# Designing a nanobody against dihydrofolate reductase

The target is dihydrofolate reductase from Agromyces sp. Leaf222.

Target sequence: MGLVWAEAEGGVIGRDGGMPWHVPEDLAHFKAVTLGAPVVMGRKTWDSLNPRFRPLPGRRNVVVTRQAGWAVEGADAAASVDEALALVGDVDRVWVIGGSELFGSTLALADRLEVTELRHADGAFRPADGDVLAPPVGPEFEPTRGDEHTSASGIRYRFVTYRRP

Starting nanobody, numbered sequentially along the chain: QVQLVESGGGLVQPGGRLRLSCAASGFNFSGYNRQWYRQSPGTERELVAAISPGGGTTDYGDSVKGRFTISRDNAKTTVYLEMNSLKPEDTATYYCSASNYFQEYWGRGTQVTVSS

Co-folded model of the target and the binder:
Amino acid sequence: MGLVWAEAEGGVIGRDGGMPWHVPEDLAHFKAVTLGAPVVMGRKTWDSLNPRFRPLPGRRNVVVTRQAGWAVEGADAAASVDEALALVGDVDRVWVIGGSELFGSTLALADRLEVTELRHADGAFRPADGDVLAPPVGPEFEPTRGDEHTSASGIRYRFVTYRRP
Amino acid sequence: QVQLVESGGGLVQPGGRLRLSCAASGFNFSGYNRQWYRQSPGTERELVAAISPGGGTTDYGDSVKGRFTISRDNAKTTVYLEMNSLKPEDTATYYCSASNYFQEYWGRGTQVTVSS
Repeated sequence: MGLVWAEAEGGVIGRDGGMPWHVPEDLAHFKAVTLGAPVVMGRKTWDSLNPRFRPLPGRRNVVVTRQAGWAVEGADAAASVDEALALVGDVDRVWVIGGSELFGSTLALADRLEVTELRHADGAFRPADGDVLAPPVGPEFEPTRGDEHTSASGIRYRFVTYRRP
Repeated sequence: QVQLVESGGGLVQPGGRLRLSCAASGFNFSGYNRQWYRQSPGTERELVAAISPGGGTTDYGDSVKGRFTISRDNAKTTVYLEMNSLKPEDTATYYCSASNYFQEYWGRGTQVTVSS
């Protein structure tokens, strides 16, 4: 099981309903990482997807929610992560794509994290009160950091793969 | 049908002002980041301004800081760009976008020309 997300300095993954970052290269990276594999998400993440591209194409979409009777065309519903994993069955890879509660509850089960590290030149995205943070990635994961690039949006980014040894 | 439509472009003299609008239809983008980009012929598209879903976090390209202001009205599904102290270098096609971690959408653009 893998987790995939993007974070700004200090682990910020959300502020004021989102962050004003737009990194087209990371949207392409997310697709490359997840395409052809089942994706597991919370209901809020499902609701954030535009219906034109919901379910996410080329991937089995599984929504974890405890909301009784929740059902939607294009996704499988699961009451827990364990149920979601049982639904997808024996597959090479499953990706948890958000949100923050789901990342926090699944980190201990993950063997791989695909994290995009974002940096604003002005340090504008340092943590503040009320921010949504990525789960802390401990020393049990070994990072492999790619080169830093600059997006068309001016934001600096690098792809980091974390693996359990 | 999901659409982003820019309006408010035109010809203006140096030092002048314009207000661009980008109305969204076919989906509620209140949960999305909104951006303005611009592109002149022969150049790469560049970020002008960005705003978070709640409007509390903004970002600006270095060349427009202090002159341009992005804002949004989620009830109207519209993002705005107030452009002040316009310079010939601001001449470009201005595009709006809406994005989150998973998806992005673009308008067709509106022309802004700053010429004496």

All structures and outcomes here are computed predictions about the interface, not measurements.

## CDR3 and its neighbours

What is the expected affinity change when the starting nanobody, our first reference, takes the CDR3 mutation Q103K?

Result: A large decrease. The binder's Gln103 rests against target Leu49 and Asn50 and hydrogen-bonds to the backbone of Asn50 and Phe53. The lysine mutant cannot be placed reliably on the target, so its contacts are unknown, though losing the amide's bonds is a plausible cause.

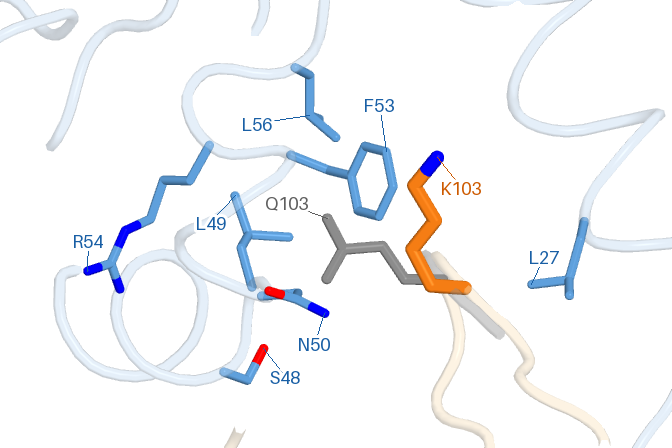
Q103K near target Leu49, Asn50 and Phe53, with the old side chain gray, the new one orange and target residues blue. Here and below, any dashes link polar atoms that lie close in one sampled model; the text counts only contacts that most of the models share.

Is Y101R, also in CDR3, predicted to be affinity-enhancing, affinity-reducing or affinity-neutral?

Result: Affinity-enhancing. Tyrosine lies against target Trp5, Ala6 and Phe30. Arginine keeps Trp5 and Phe30, adds Met19 and forms a salt bridge with Asp26. This pocket seems to suit a long side chain with a positive tip. Y101R joins the reference.

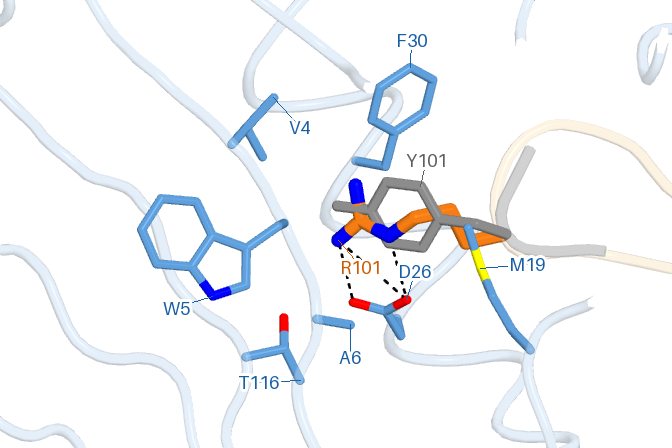
Y101R among target Trp5, Met19, Asp26 and Phe30.

Do R34M in CDR1 and E104M in CDR3 together weaken or strengthen the modelled grip?

Result: They weaken it greatly. Binder position 34 has no stable target contact before or after, while 104 moves from target Leu27 to Pro24. The binder's Phe27 also loses target Leu49 and Pro51. Two charges disappear at once, so neither mutation can be blamed alone.

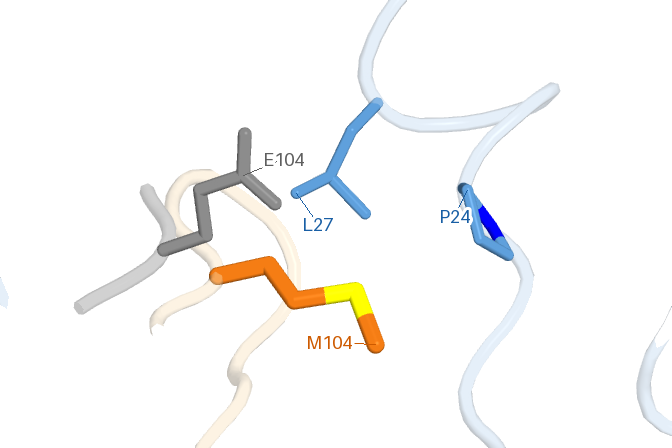
E104M beside target Pro24 and Leu27.

Would we expect the CDR3 mutant F102M to bind less well than the reference?

Result: Yes, weaker binding is expected. Phe102 touches target Met19, Phe30, Thr45, Leu49 and Ile97. Methionine gains Leu56 but gives up Met19 and Ile97, suggesting that a broad ring fills this largely hydrophobic space better than a flexible chain.

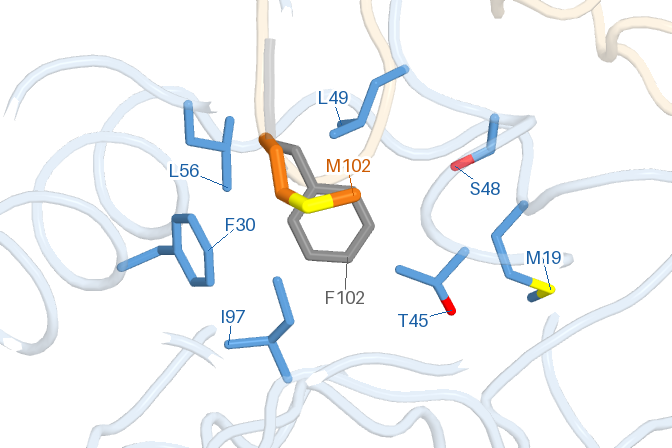
F102M among target Met19, Phe30, Leu49, Leu56 and Ile97.

Is the mutant with G54S in CDR2 and R101N in CDR3 predicted to be a stronger or weaker binder?

Result: Weaker. Gly54 only grazes target Asp16, whereas serine makes a backbone hydrogen bond with target Gly17. The short, neutral Asn101 loses arginine's packing and salt bridge and just brushes target Leu27. That loss may matter most, but two residues change and the nanobody shifts position too.

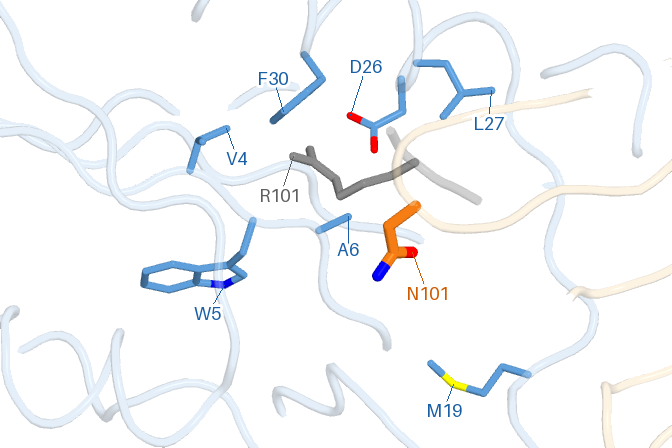
R101N near target Trp5, Asp26, Leu27 and Phe30.

## Around the target's Asp16 to His22 loop

Should the CDR1 mutant S30N bind less or more tightly than the reference?

Result: About equally, by prediction. Serine hardly reaches target Asp16, and asparagine finds no lasting contact, so there seems little to gain or lose. The reference keeps Ser30.

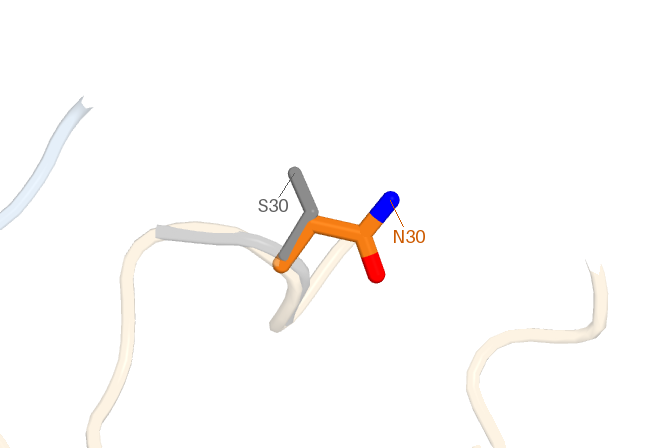
S30N, with no target residue close enough to draw.

What affinity change is expected from N33L in CDR1?

Result: A decrease. Asn33 hydrogen-bonds to the backbone of target Met19 and Trp21. Leucine sits against Pro20, Trp21 and His22 of that loop, but its hydrocarbon side chain cannot replace those bonds. The binder's Gln35 also loses its bond to target His22.

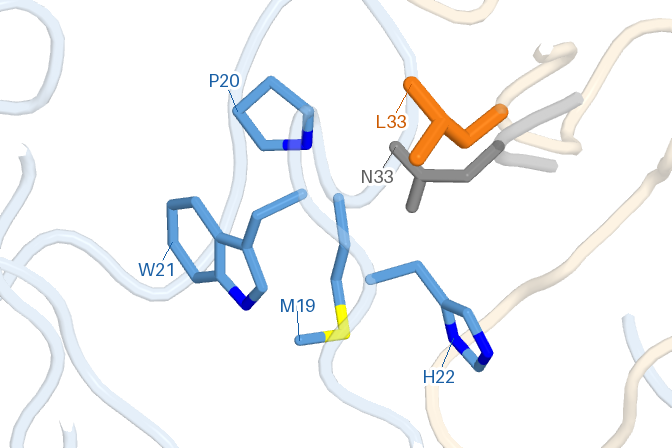
N33L beside target Met19, Pro20, Trp21 and His22.

How does S99E in CDR3 classify: enhancing, reducing or neutral for computed affinity?

Result: Strongly reducing. Both serine and glutamate hydrogen-bond to target His22, so the direct contacts do not explain the drop. Binder Asn33 and Ala50 lose touch with that histidine, which may mean the larger, charged side chain disturbs its neighbours.

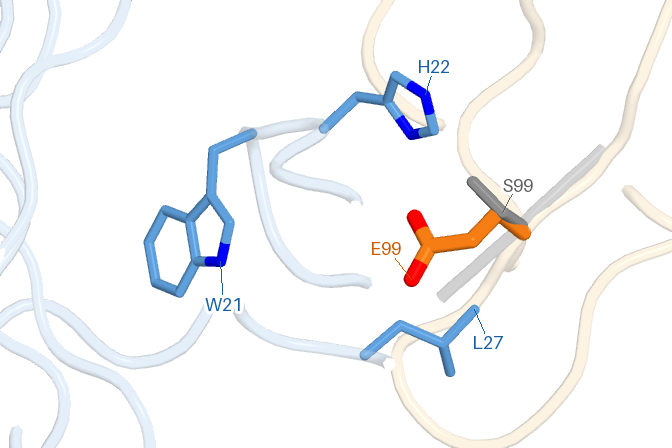
S99E near target Trp21, His22 and Leu27.

## The CDR2 edge and the CDR3 pocket

Does T57I in CDR2 loosen or tighten the predicted grip?

Result: It tightens it. Threonine only skims target Pro20, His120, Ala124 and Phe125. Isoleucine settles against Ala124 and Phe125, probably because its extra nonpolar bulk suits this hydrophobic patch. The reference now carries Y101R and T57I.

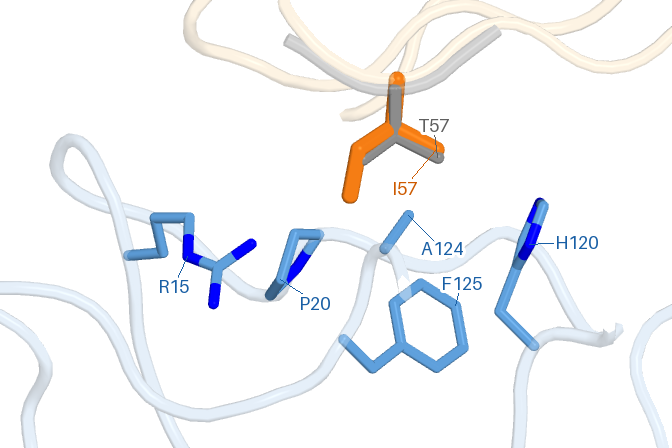
T57I near target His120, Ala124 and Phe125.

Would we anticipate weaker binding from the CDR3 mutant R101F?

Result: Yes, much weaker binding is predicted. In the current reference, Arg101 hydrogen-bonds to the backbone of target Trp5 as well as pairing with Asp26. Phenylalanine contacts target Trp5, Ala6 and Phe30, as the original tyrosine does, but makes neither polar link.

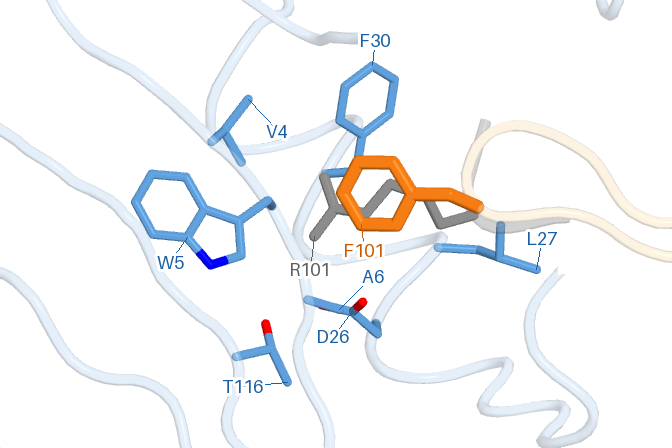
R101F among target Trp5, Ala6, Asp26 and Phe30.

Is R101M, at the same position, modelled as a stronger or weaker binder than the reference?

Result: Far weaker. Methionine preserves arginine's packing with target Trp5, Met19 and Phe30, and even adds Val4. It lacks the salt bridge and the backbone hydrogen bond, which points to arginine's charged tip as the valuable part.

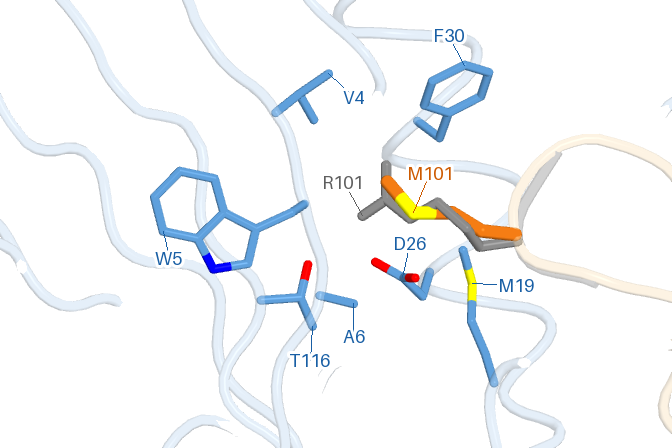
R101M among target Val4, Trp5, Met19, Asp26 and Phe30.

Is the CDR3 mutant Q103R predicted to hold the target less or more tightly?

Result: Less tightly. Arginine keeps glutamine's contacts with target Phe53 and Leu56, including the Phe53 backbone bond, but loses Leu49 and the Asn50 backbone bond. Although binder Tyr105 picks up a bond to that backbone, a compact, neutral amide seems the better fit at 103.

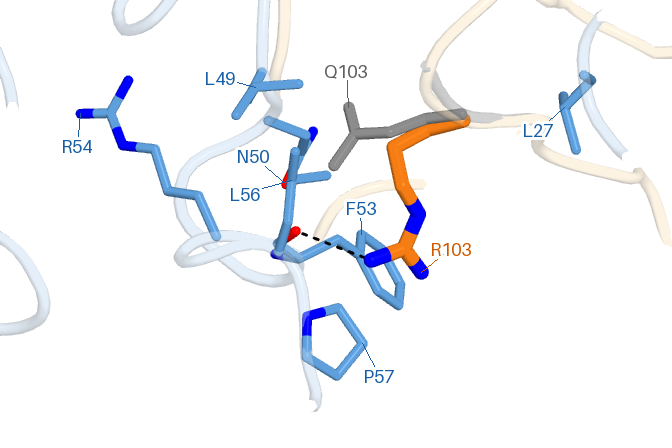
Q103R beside target Leu49, Asn50, Phe53 and Leu56.

What is the expected affinity change for G54T in CDR2 combined with R101I in CDR3?

Result: A large decrease. Thr54 gains hydrogen bonds to target Asp16, which glycine scarcely touches. Ile101 contacts only target Ala6 and Met19, with no salt bridge. The single mutants at 101 make it the likelier culprit, but G54T is not tested alone.

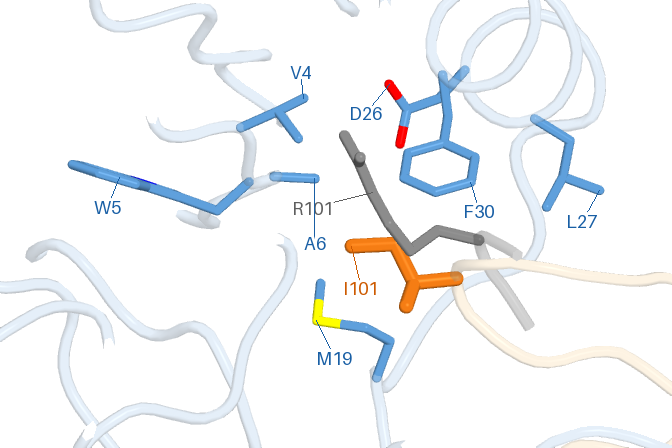
R101I near target Ala6, Met19 and Asp26.

Does I57R in CDR2 count as enhancing, reducing or neutral for predicted affinity?

Result: Neutral. Arginine trades isoleucine's contacts with target Ala124 and Phe125 for contact with His120 and a salt bridge to Asp122. Meanwhile, binder Asp59 loses its hydrogen bond to target His120. Gains and losses appear to cancel, and Ile57 stays.

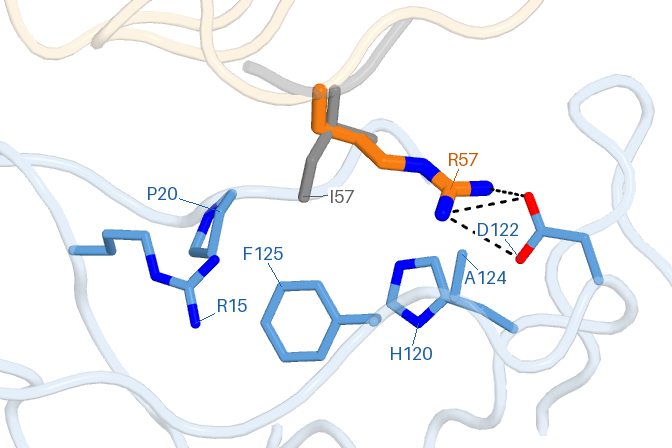
I57R near target His120, Asp122, Ala124 and Phe125.

Does R101L in CDR3 weaken or strengthen the computed grip?

Result: It weakens it sharply. Leucine makes only glancing contact with target Ala6, Asp26, Leu27 and Phe30. Shorter, branched and uncharged, it appears to match neither arginine's reach nor its polar bonds.

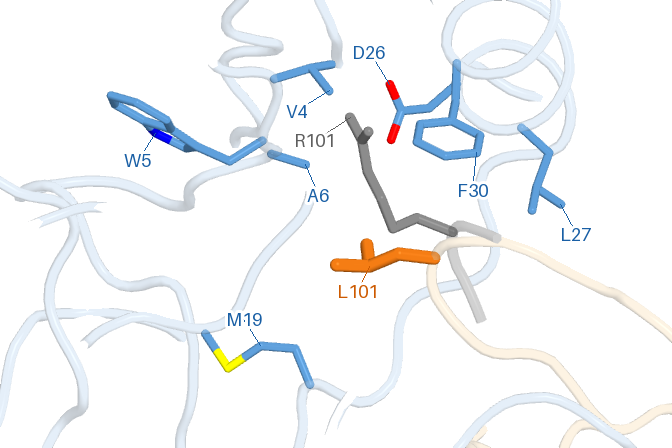
R101L among target Ala6, Asp26, Leu27 and Phe30.

## The loops flanking the pocket

Would we expect N33K in CDR1 to bind less well than the reference?

Result: Yes, far weaker binding is expected. Lysine keeps the backbone bond to target Trp21 and touches Pro20, but loses the Met19 bond and the His22 contact. Asparagine's amide can both donate and accept hydrogen bonds, which may be why neither lysine nor leucine replaces it.

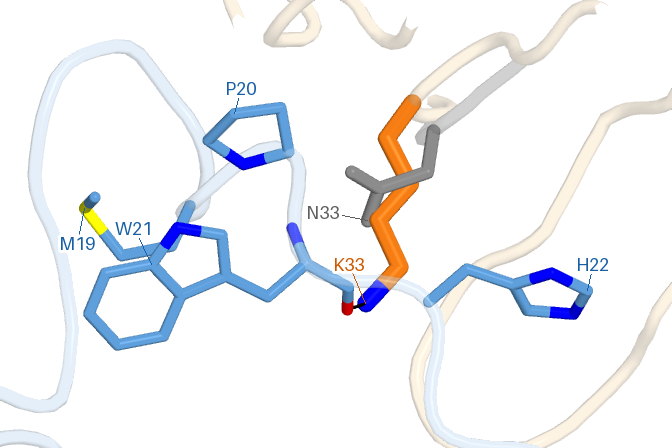
N33K beside target Met19, Pro20, Trp21 and His22.

Do A50N in CDR2 and Y105I in CDR3 together make a stronger or weaker predicted binder?

Result: Stronger. Binder position 50 touches target His22 as either residue, while 105 moves from target Asn50 and Phe53 to Arg52. Binder Val2 gains contact with target Pro51, and Gln103 adds a hydrogen bond to target Asn50. These adjustments may explain the gain, but the credit cannot be split. Both mutations enter the reference.

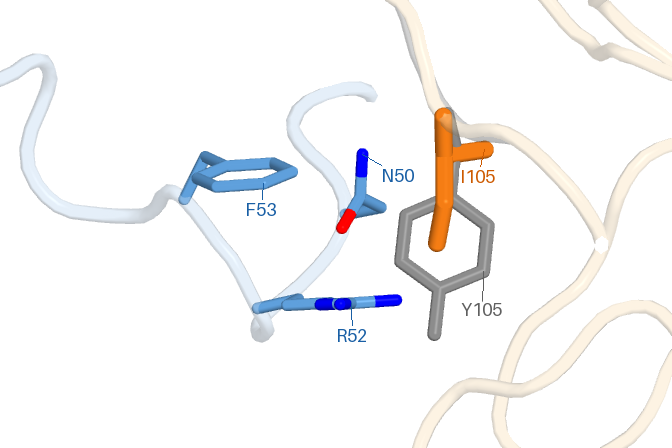
Y105I near target Asn50, Arg52 and Phe53.

Is the CDR1 mutant G31R predicted to bind less or more tightly?

Result: About equally. Glycine lies at the fringe of target Gly17, Gly18 and Met19. Arginine leans on Gly17 but finds no partner for its charge, which may be why it adds nothing. Gly31 stays.

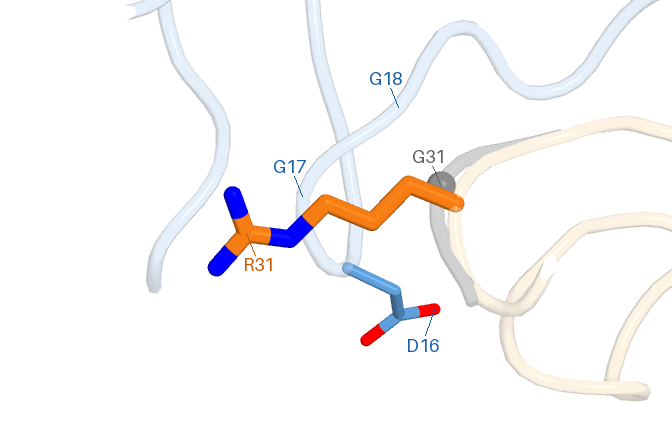
G31R beside target Asp16, Gly17 and Gly18.

## The whole interface

The best design carries A50N, T57I, Y101R and Y105I. It is predicted to bind far better than the starting nanobody, and its interface is modelled with confidence.

Final sequence: QVQLVESGGGLVQPGGRLRLSCAASGFNFSGYNRQWYRQSPGTERELVANISPGGGITDYGDSVKGRFTISRDNAKTTVYLEMNSLKPEDTATYYCSASNRFQEIWGRGTQVTVSS

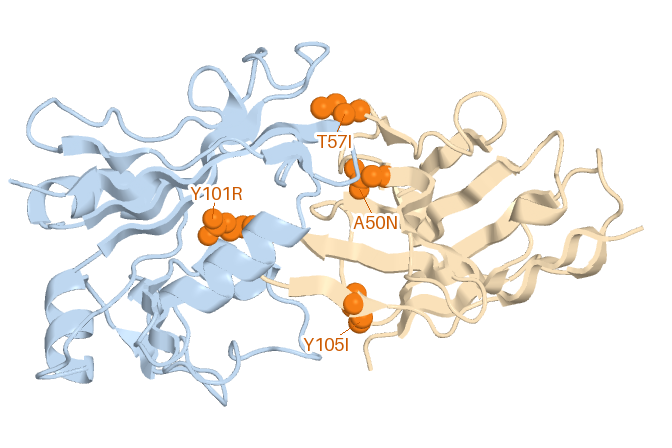
The final complex, with the target pale blue, the binder pale orange and the side chains that differ from the start as orange spheres.

In CDR3, the predictions favor arginine at 101, where it lies along target Trp5, Met19 and Phe30 and pairs with Asp26. Next to it, they prefer an aromatic ring at 102 for the hydrophobic pocket and glutamine's neutral amide at 103 for the target backbone.

Outside the pocket, they favor asparagine at 33 to bond with the backbone of target Met19 and Trp21, and a small serine at 99 beside target His22. Binder position 57 does about equally well with isoleucine's hydrophobic contacts or arginine's salt bridge. Binder Asn50 and Ile105 are supported only as a pair, and the mutations tried at 30 and 31 make little difference.

The changes to avoid, by these predictions, are uncharged residues at 101, methionine at 102, positive residues at 103, glutamate at 99, loss of the amide at 33, and R34M together with E104M.